# Side-chain swaps in a minibinder against a Salinimicrobium lipocalin-like protein

Target, a lipocalin-like domain-containing protein from Salinimicrobium: MKKLILLLVLAIVSTACHQQSDEEKINNLNGYWEIKKAELPEGITKEFKFSELVDYIQVENGEGFRMKVRPQLGGSFITSKDRENFEAKVENDSINLYYTTPYNSWKETVISSEENELKVINPRGIIYTYKRFTPYSTDYGQED

Starting minibinder, 66 residues: DDLDDLEEIVEAKAIILLRKMPGMSKAKKISGIYKTFNEENDDGYFKMSYERAEKLYEKYKAKAEQ

The two are predicted to dock like this:
Amino acid sequence: MKKLILLLVLAIVSTACHQQSDEEKINNLNGYWEIKKAELPEGITKEFKFSELVDYIQVENGEGFRMKVRPQLGGSFITSKDRENFEAKVENDSINLYYTTPYNSWKETVISSEENELKVINPRGIIYTYKRFTPYSTDYGQED
Amino acid sequence: DDLDDLEEIVEAKAIILLRKMPGMSKAKKISGIYKTFNEENDDGYFKMSYERAEKLYEKYKAKAEQ
């Protein structure tokens, strides 16, 4: 009896430990992301080898933006002035990102939002996989 | 953004490849699509199965002859 109850409690705790809150998933969007893969619905995959640009995402209180930035040696970034504003909404247990620019509106749904991996799907069924980008850190050698 | 146009890039690449293989057999055209899409280049590559390459051939063969 006690061993079965303990196993049930451990199972419940383990399941709860694997389930991120929607707030945690949205907060994990923050930072720099490098595109790695795009999976098209017809079984064609684009593998990205290298990209000079990464995505910077900032979100707070369900409102944010995405912009392309160019990483520099020493850890800085060249930014653009063009931002893709979005609202993050939790709908039917999914996180939807509603992007709006002066020219377009579109939606991406978060499939996973982990510390180092972001997956989103668009309405055409294309799945984008990103890896978290760490700024270059070569500053300490500059003055030698 | 290249990400917004991936489906159009696949279509254009398939049509261009087929137009470069006039008079070749169906099997050679499908093999050409398969090999060229899976070939690594500067920005990466498109991965697909041989079966998927056959579907691209069937989808775009008529358009490539225009």

The site centres on target strand residues I44 to F48, which pair with the binder's strand. Binder helix 1 covers a hydrophobic patch that includes target L40, F48, I126 and Y128. An acidic binder loop faces target K46 and K49, and helix 3 meets target E42 and I44.

All structures and binding effects here are computed, not measured. Each step starts from the best design so far.

## 1. Y45R and K47H

Following Y45R and K47H in the binder's strand, the target is predicted to be bound far worse than by the starting design. Both original side chains lie against target E47, while their backbones pair with target E47 and T45. The variant has no reliable placement, and the start stays.

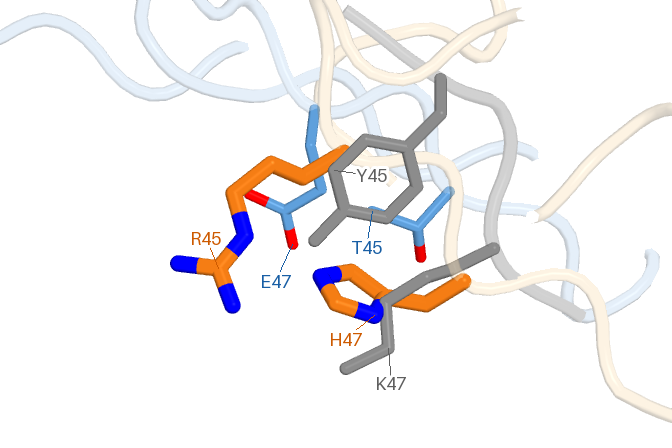
Y45R and K47H with target T45 and E47, showing old side chains in gray, new ones in orange and target residues in blue. These views use one predicted model apiece and draw its polar contacts as dashes; a bond that most other predictions lack is treated as absent in the text.

## 2. E7L and N41D

Given E7L in helix 1 and N41D in the loop, predicted binding rises. Position 7 trades its salt bridge to target R124 for packing against target L40 and R124, keeping I126. Binder D41 gains a salt bridge to target K46 and a backbone hydrogen bond to K49. Hydrophobic burial and charge matching may both help, and both swaps carry forward.

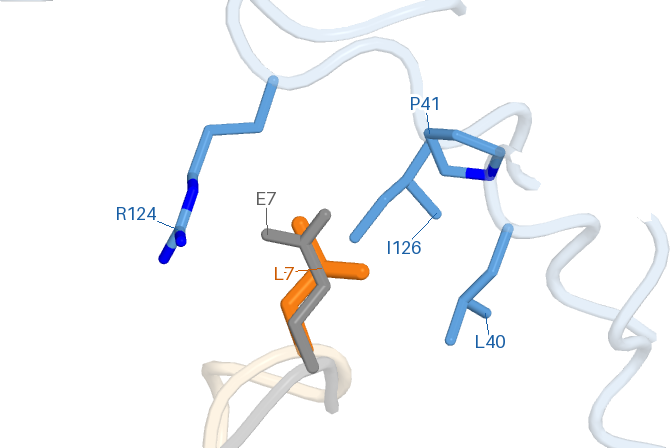
E7L with target L40, P41, R124 and I126.

## 3. G44W and K59N

Predicted affinity after G44W in the strand and K59N in helix 3 is reduced. The tryptophan rests against target K46 and F48, but binder D41 loses its bonds to target K46 and K49. N59 also gives up a salt bridge to target E42. Either loss could outweigh the new packing, and neither swap stays.

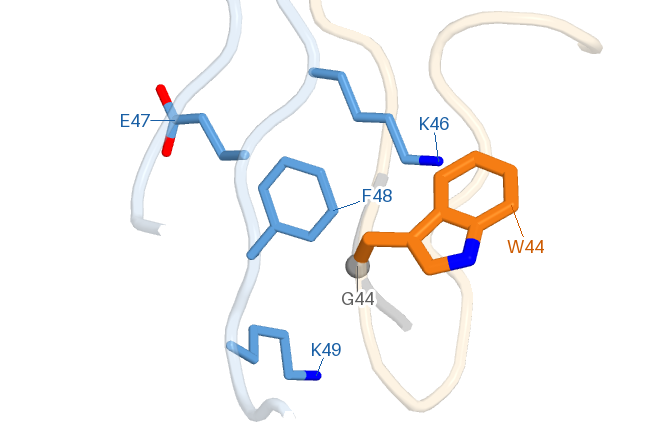
G44W with target K46, E47, F48 and K49.

## 4. L6F and L7I

For the L6F and L7I variant, modelled affinity declines sharply. Both helix 1 leucines contact target L40, and their replacements yield no dependable complex. The patch may be sensitive to shape as well as hydrophobicity. The leucines stay.

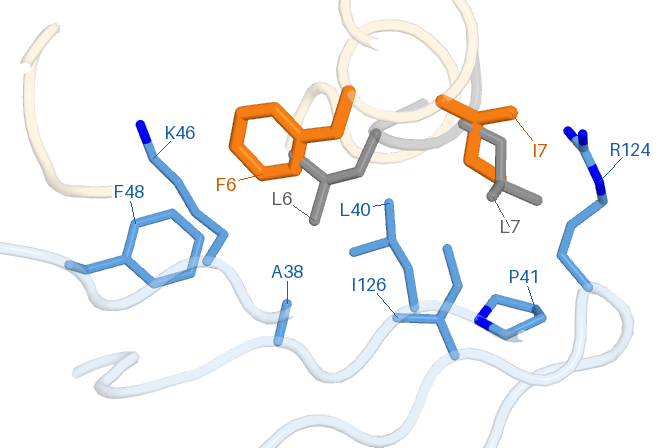
L6F and L7I with target L40, F48, R124 and I126.

## 5. Y45I and M48I

Versus the best design so far, the Y45I and M48I variant is predicted to be the stronger binder. I45 keeps the backbone pairing with target E47 but loses the tyrosine's packing there. I48, just past the strand, touches target I44 as methionine did. The contacts do not explain the gain, though a β-branched residue at 45 may steady the strand. Both swaps carry forward.

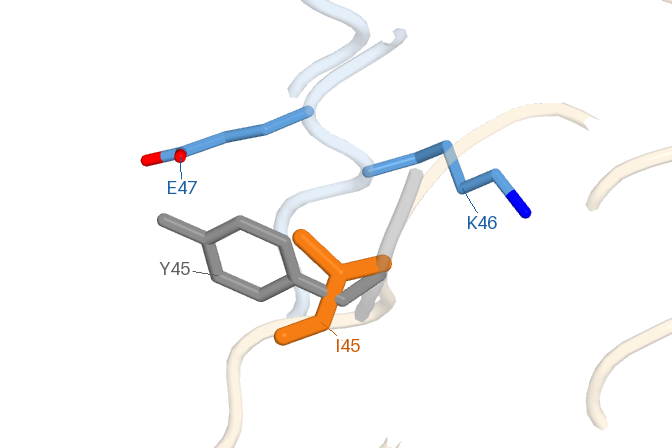
Y45I with target K46 and E47.

## 6. L7E, I45Y and R52P

Swapping in L7E, I45Y and R52P produces much looser predicted binding. Two earlier swaps are undone, and helix 3 loses the arginine that bonds to target E42. Proline may also distort that helix, but without a credible complex the causes remain unclear. All three are dropped.

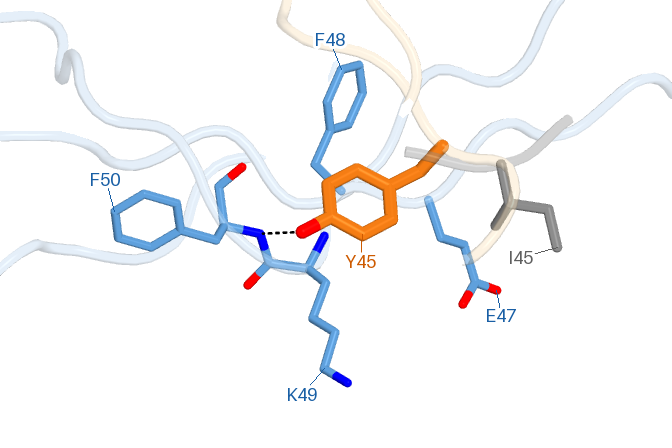
I45Y with target E47, F48, K49 and F50.

## 7. G44W and K47H

Following G44W and K47H in the strand, the target is expected to be bound far worse. Binder K47 forms a salt bridge with target E47 that a mostly neutral histidine is unlikely to keep, and tryptophan may crowd position 44. No clear binding mode emerges, and neither swap is kept.

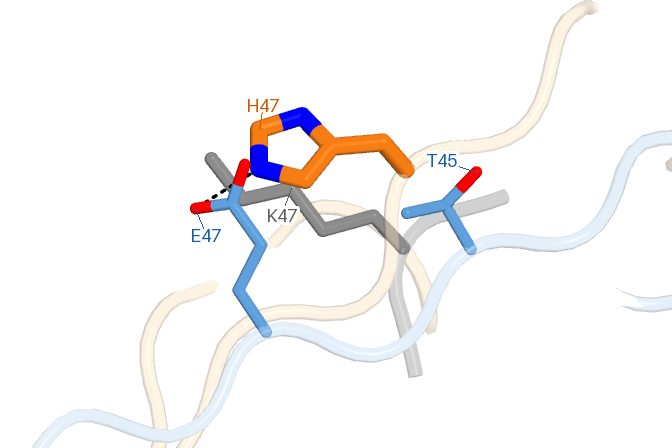
K47H with target T45 and E47.

## 8. R52N, L56R and K59N

Given R52N, L56R and K59N in helix 3, computed binding drops. Positions 52 and 59 lose their salt bridges to target E42, while R56 forms its own and contacts target I44. Binder L6 and L7 also slip off target L40. The relocated charge apparently does not compensate, and the set is discarded.

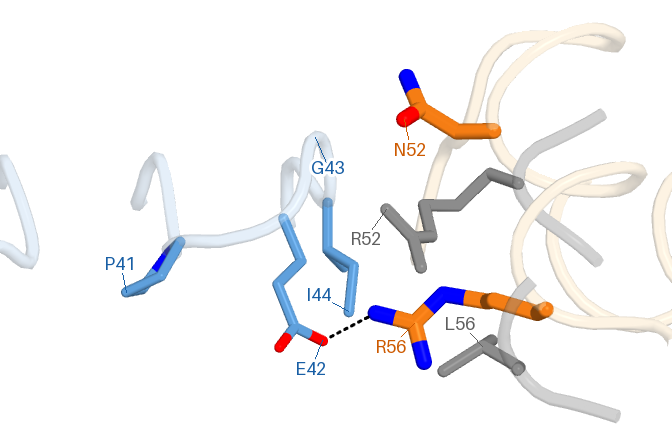
R52N and L56R with target P41, E42, G43 and I44.

## 9. L6W and E40T

Predicted affinity after L6W in helix 1 and E40T in the loop is about unchanged. W6 reaches beyond target L40 to A38, K46, F48 and Y128, but the binder shifts and its L3 leaves target F48 and Y128. T40 loses only a marginal contact with target K49. Gains and losses seem to cancel, and neither swap is adopted.

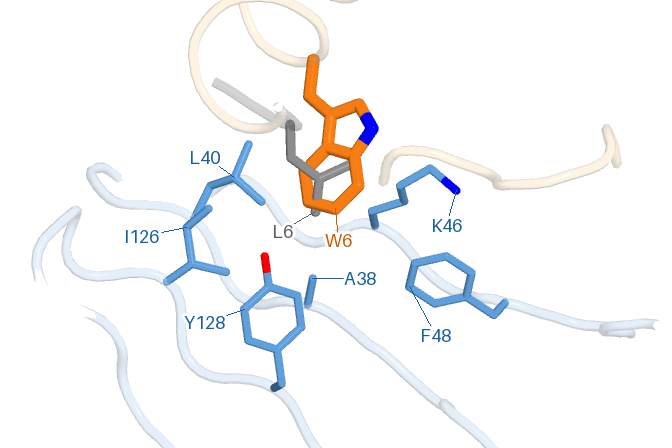
L6W with target A38, L40, K46, F48, I126 and Y128.

## 10. G44Y and I45H

For the G44Y and I45H variant, predicted affinity declines steeply. Binder G44 only grazes the target strand, and I45 pairs with target E47. Bulk at 44 or a weaker strand former at 45 could upset that pairing, though the variant cannot be placed reliably. Both are dropped.

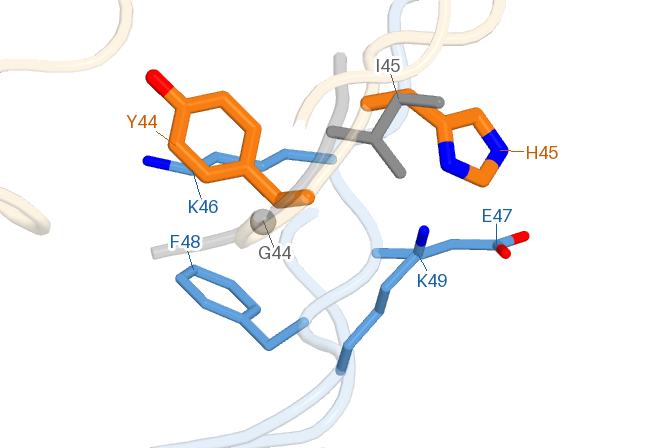
G44Y and I45H with target K46, E47, F48 and K49.

## 11. G44D and K47R

Versus the best design so far, the G44D and K47R variant is modelled as a far weaker binder, with no settled position on the target. Arginine could preserve the strand's salt bridge to target E47, so losing glycine is the likelier cause. The pair is discarded.

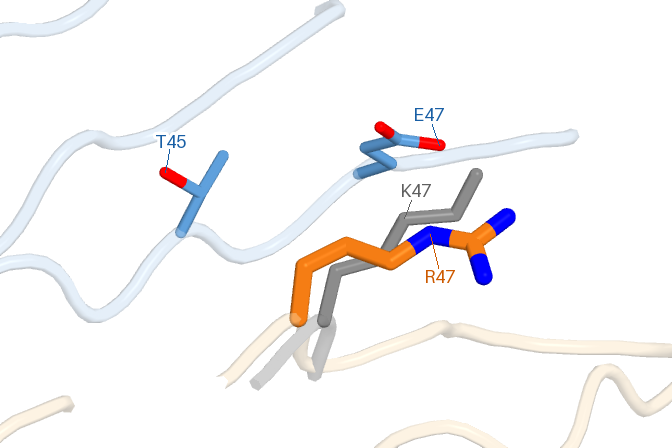
K47R with target T45 and E47.

## 12. D41K, D43N and K47F

Together, D41K, D43N and K47F produce much looser predicted binding. They remove the loop charges that pair with target K46 and the strand charge that pairs with target E47. Binder K41 may also repel the target's lysines, but there is no trustworthy structure to show this. None is kept.

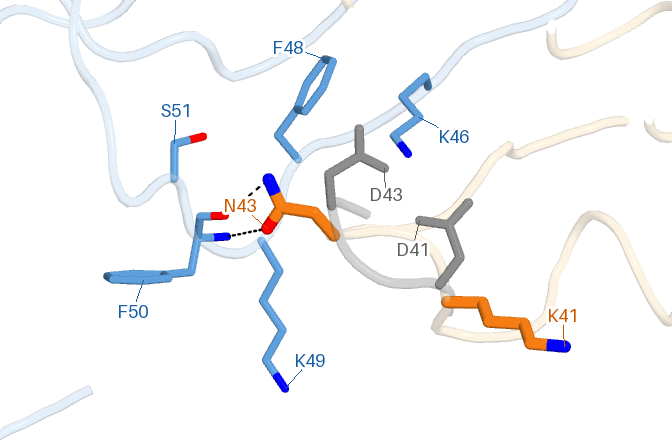
D41K and D43N with target K46, F48 and K49.

## 13. D5N, K47R and R52A

Following D5N, K47R and R52A, the target is predicted to be bound better. R47 keeps the backbone pairing with target T45 and the salt bridge to E47. Position 5 in helix 1 makes no lasting contact, and A52 gives up helix 3 bonds to target E42. Elsewhere, binder L6 gains target F48 and binder F46 gains target I44.

No single swap can take the credit, and all three carry forward. That R47 is tolerated here points further to G44D in step 11.

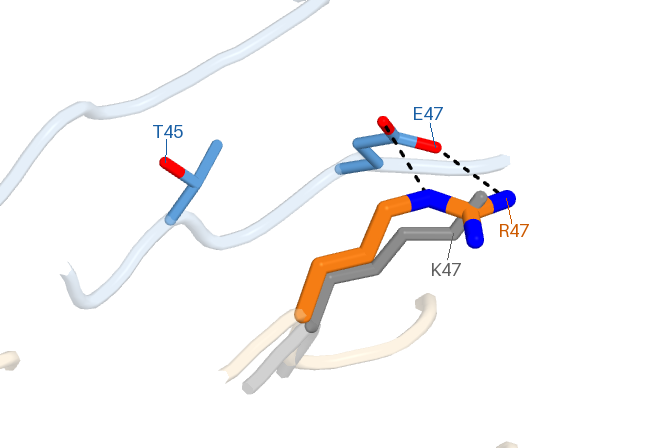
K47R with target T45 and E47.

## 14. D43W, F46L and K59S

Given D43W, F46L and K59S, predicted binding drops sharply. W43 keeps the loop's backbone bond to target K49 but loses the salt bridge to K46, and the smaller L46 in the strand no longer reaches target I44. These losses probably matter more than position 59's faint contact with target E42. The swaps are dropped.

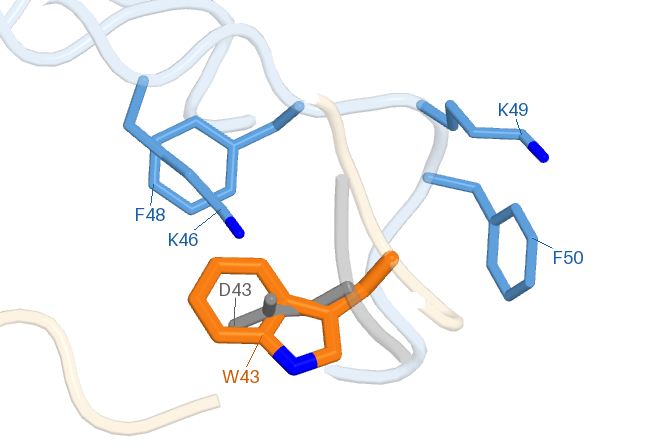
D43W with target K46, F48, K49 and F50.

## 15. L7S, D43E and F46Q

Computed affinity after L7S, D43E and F46Q is greatly reduced. Small, polar S7 largely vacates the patch at target L40 and I126. E43 keeps its charge yet loses the salt bridge to target K46, suggesting that length matters, and Q46 loses its packing against the same lysine. None carries forward.

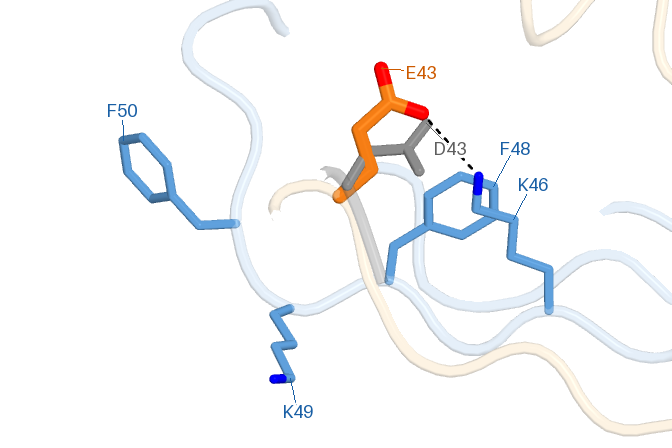
D43E with target K46, F48, K49 and F50.

## 16. N5G, I45Y and R47K

For the N5G, I45Y and R47K variant, predicted affinity declines. Y45 regains side-chain contact with target E47, but binder K47 lacks the salt bridge that arginine makes there. G5 stays off the target and may loosen helix 1. The set is discarded.

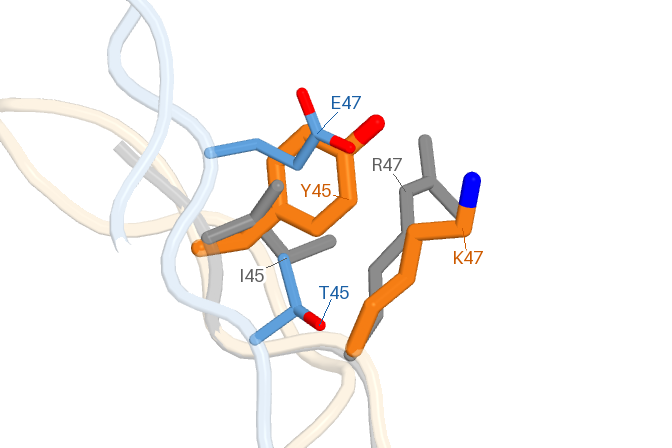
R47K and I45Y with target T45 and E47.

## 17. V10Y and G44K

Versus the best design so far, the V10Y and G44K variant is expected to be far the weaker binder. Compact V10 in helix 1 sits against target I44, where tyrosine may not fit, and the strand again loses its glycine. No convincing complex forms, and both swaps are dropped.

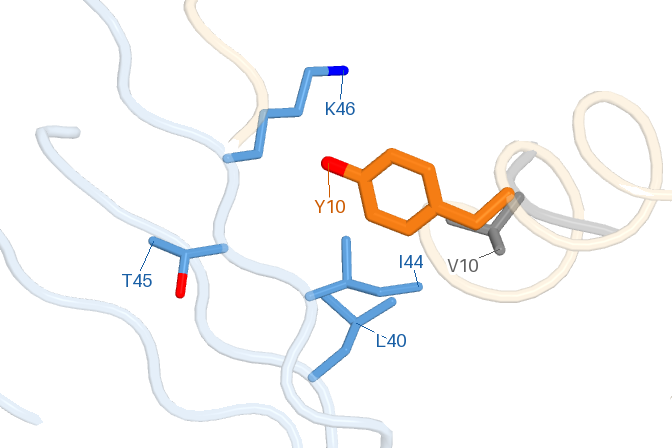
V10Y with target L40, I44, T45 and K46.

## 18. D41E and L56M

D41E in the loop and L56M in helix 3 produce roughly equivalent predicted binding. E41 keeps the backbone bond to target K49 but loses the salt bridge to K46, while M56 covers target I44 as leucine does. Binder D4 moves away from the like-charged target E84, perhaps offsetting the loss. Neither swap is adopted.

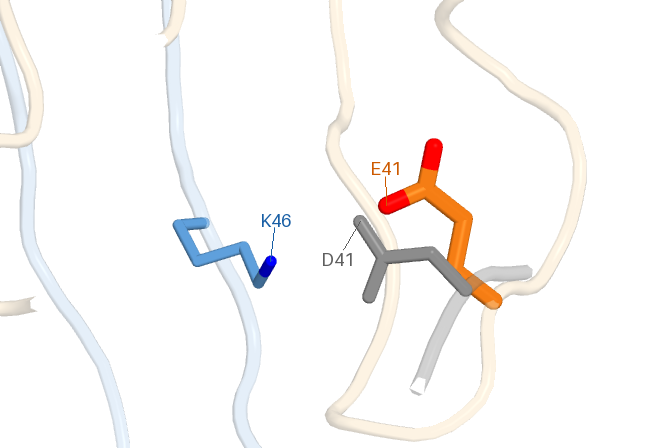
D41E with target K46.

## The final design and what the target favors

The best design overall comes from step 13 and is predicted to bind far better than the start. It carries D5N, E7L, N41D, Y45I, K47R, M48I and R52A.

Final sequence: DDLDNLLEIVEAKAIILLRKMPGMSKAKKISGIYKTFNEEDDDGIFRISYEAAEKLYEKYKAKAEQ

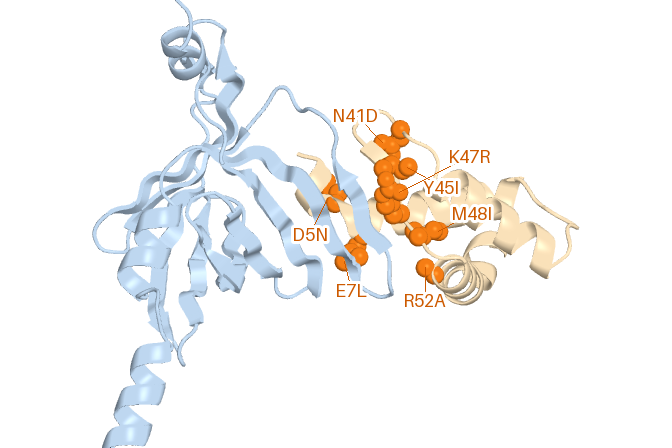
The final complex, with the target pale blue, the binder pale orange and side chains that differ from the start as orange spheres.

The predictions favor leucines at binder positions 3, 6 and 7 over the patch formed by target L40, F48, I126 and Y128, with hydrophobic V10, F46, I48 and L56 around target I44. They favor a strand paired with target T45 and E47, carrying isoleucine at 45 and a positive side chain at 47. The preceding loop does best when acidic, with aspartate at 43 and either acid at 41 facing target K46 and K49.

Since the swaps come in groups, individual preferences remain inferences. Every variant that replaces binder G44 is predicted to bind worse, whether the new residue is aromatic, acidic or basic. The predictions also argue against a polar residue at 7, an uncharged one at 47, and replacing F46.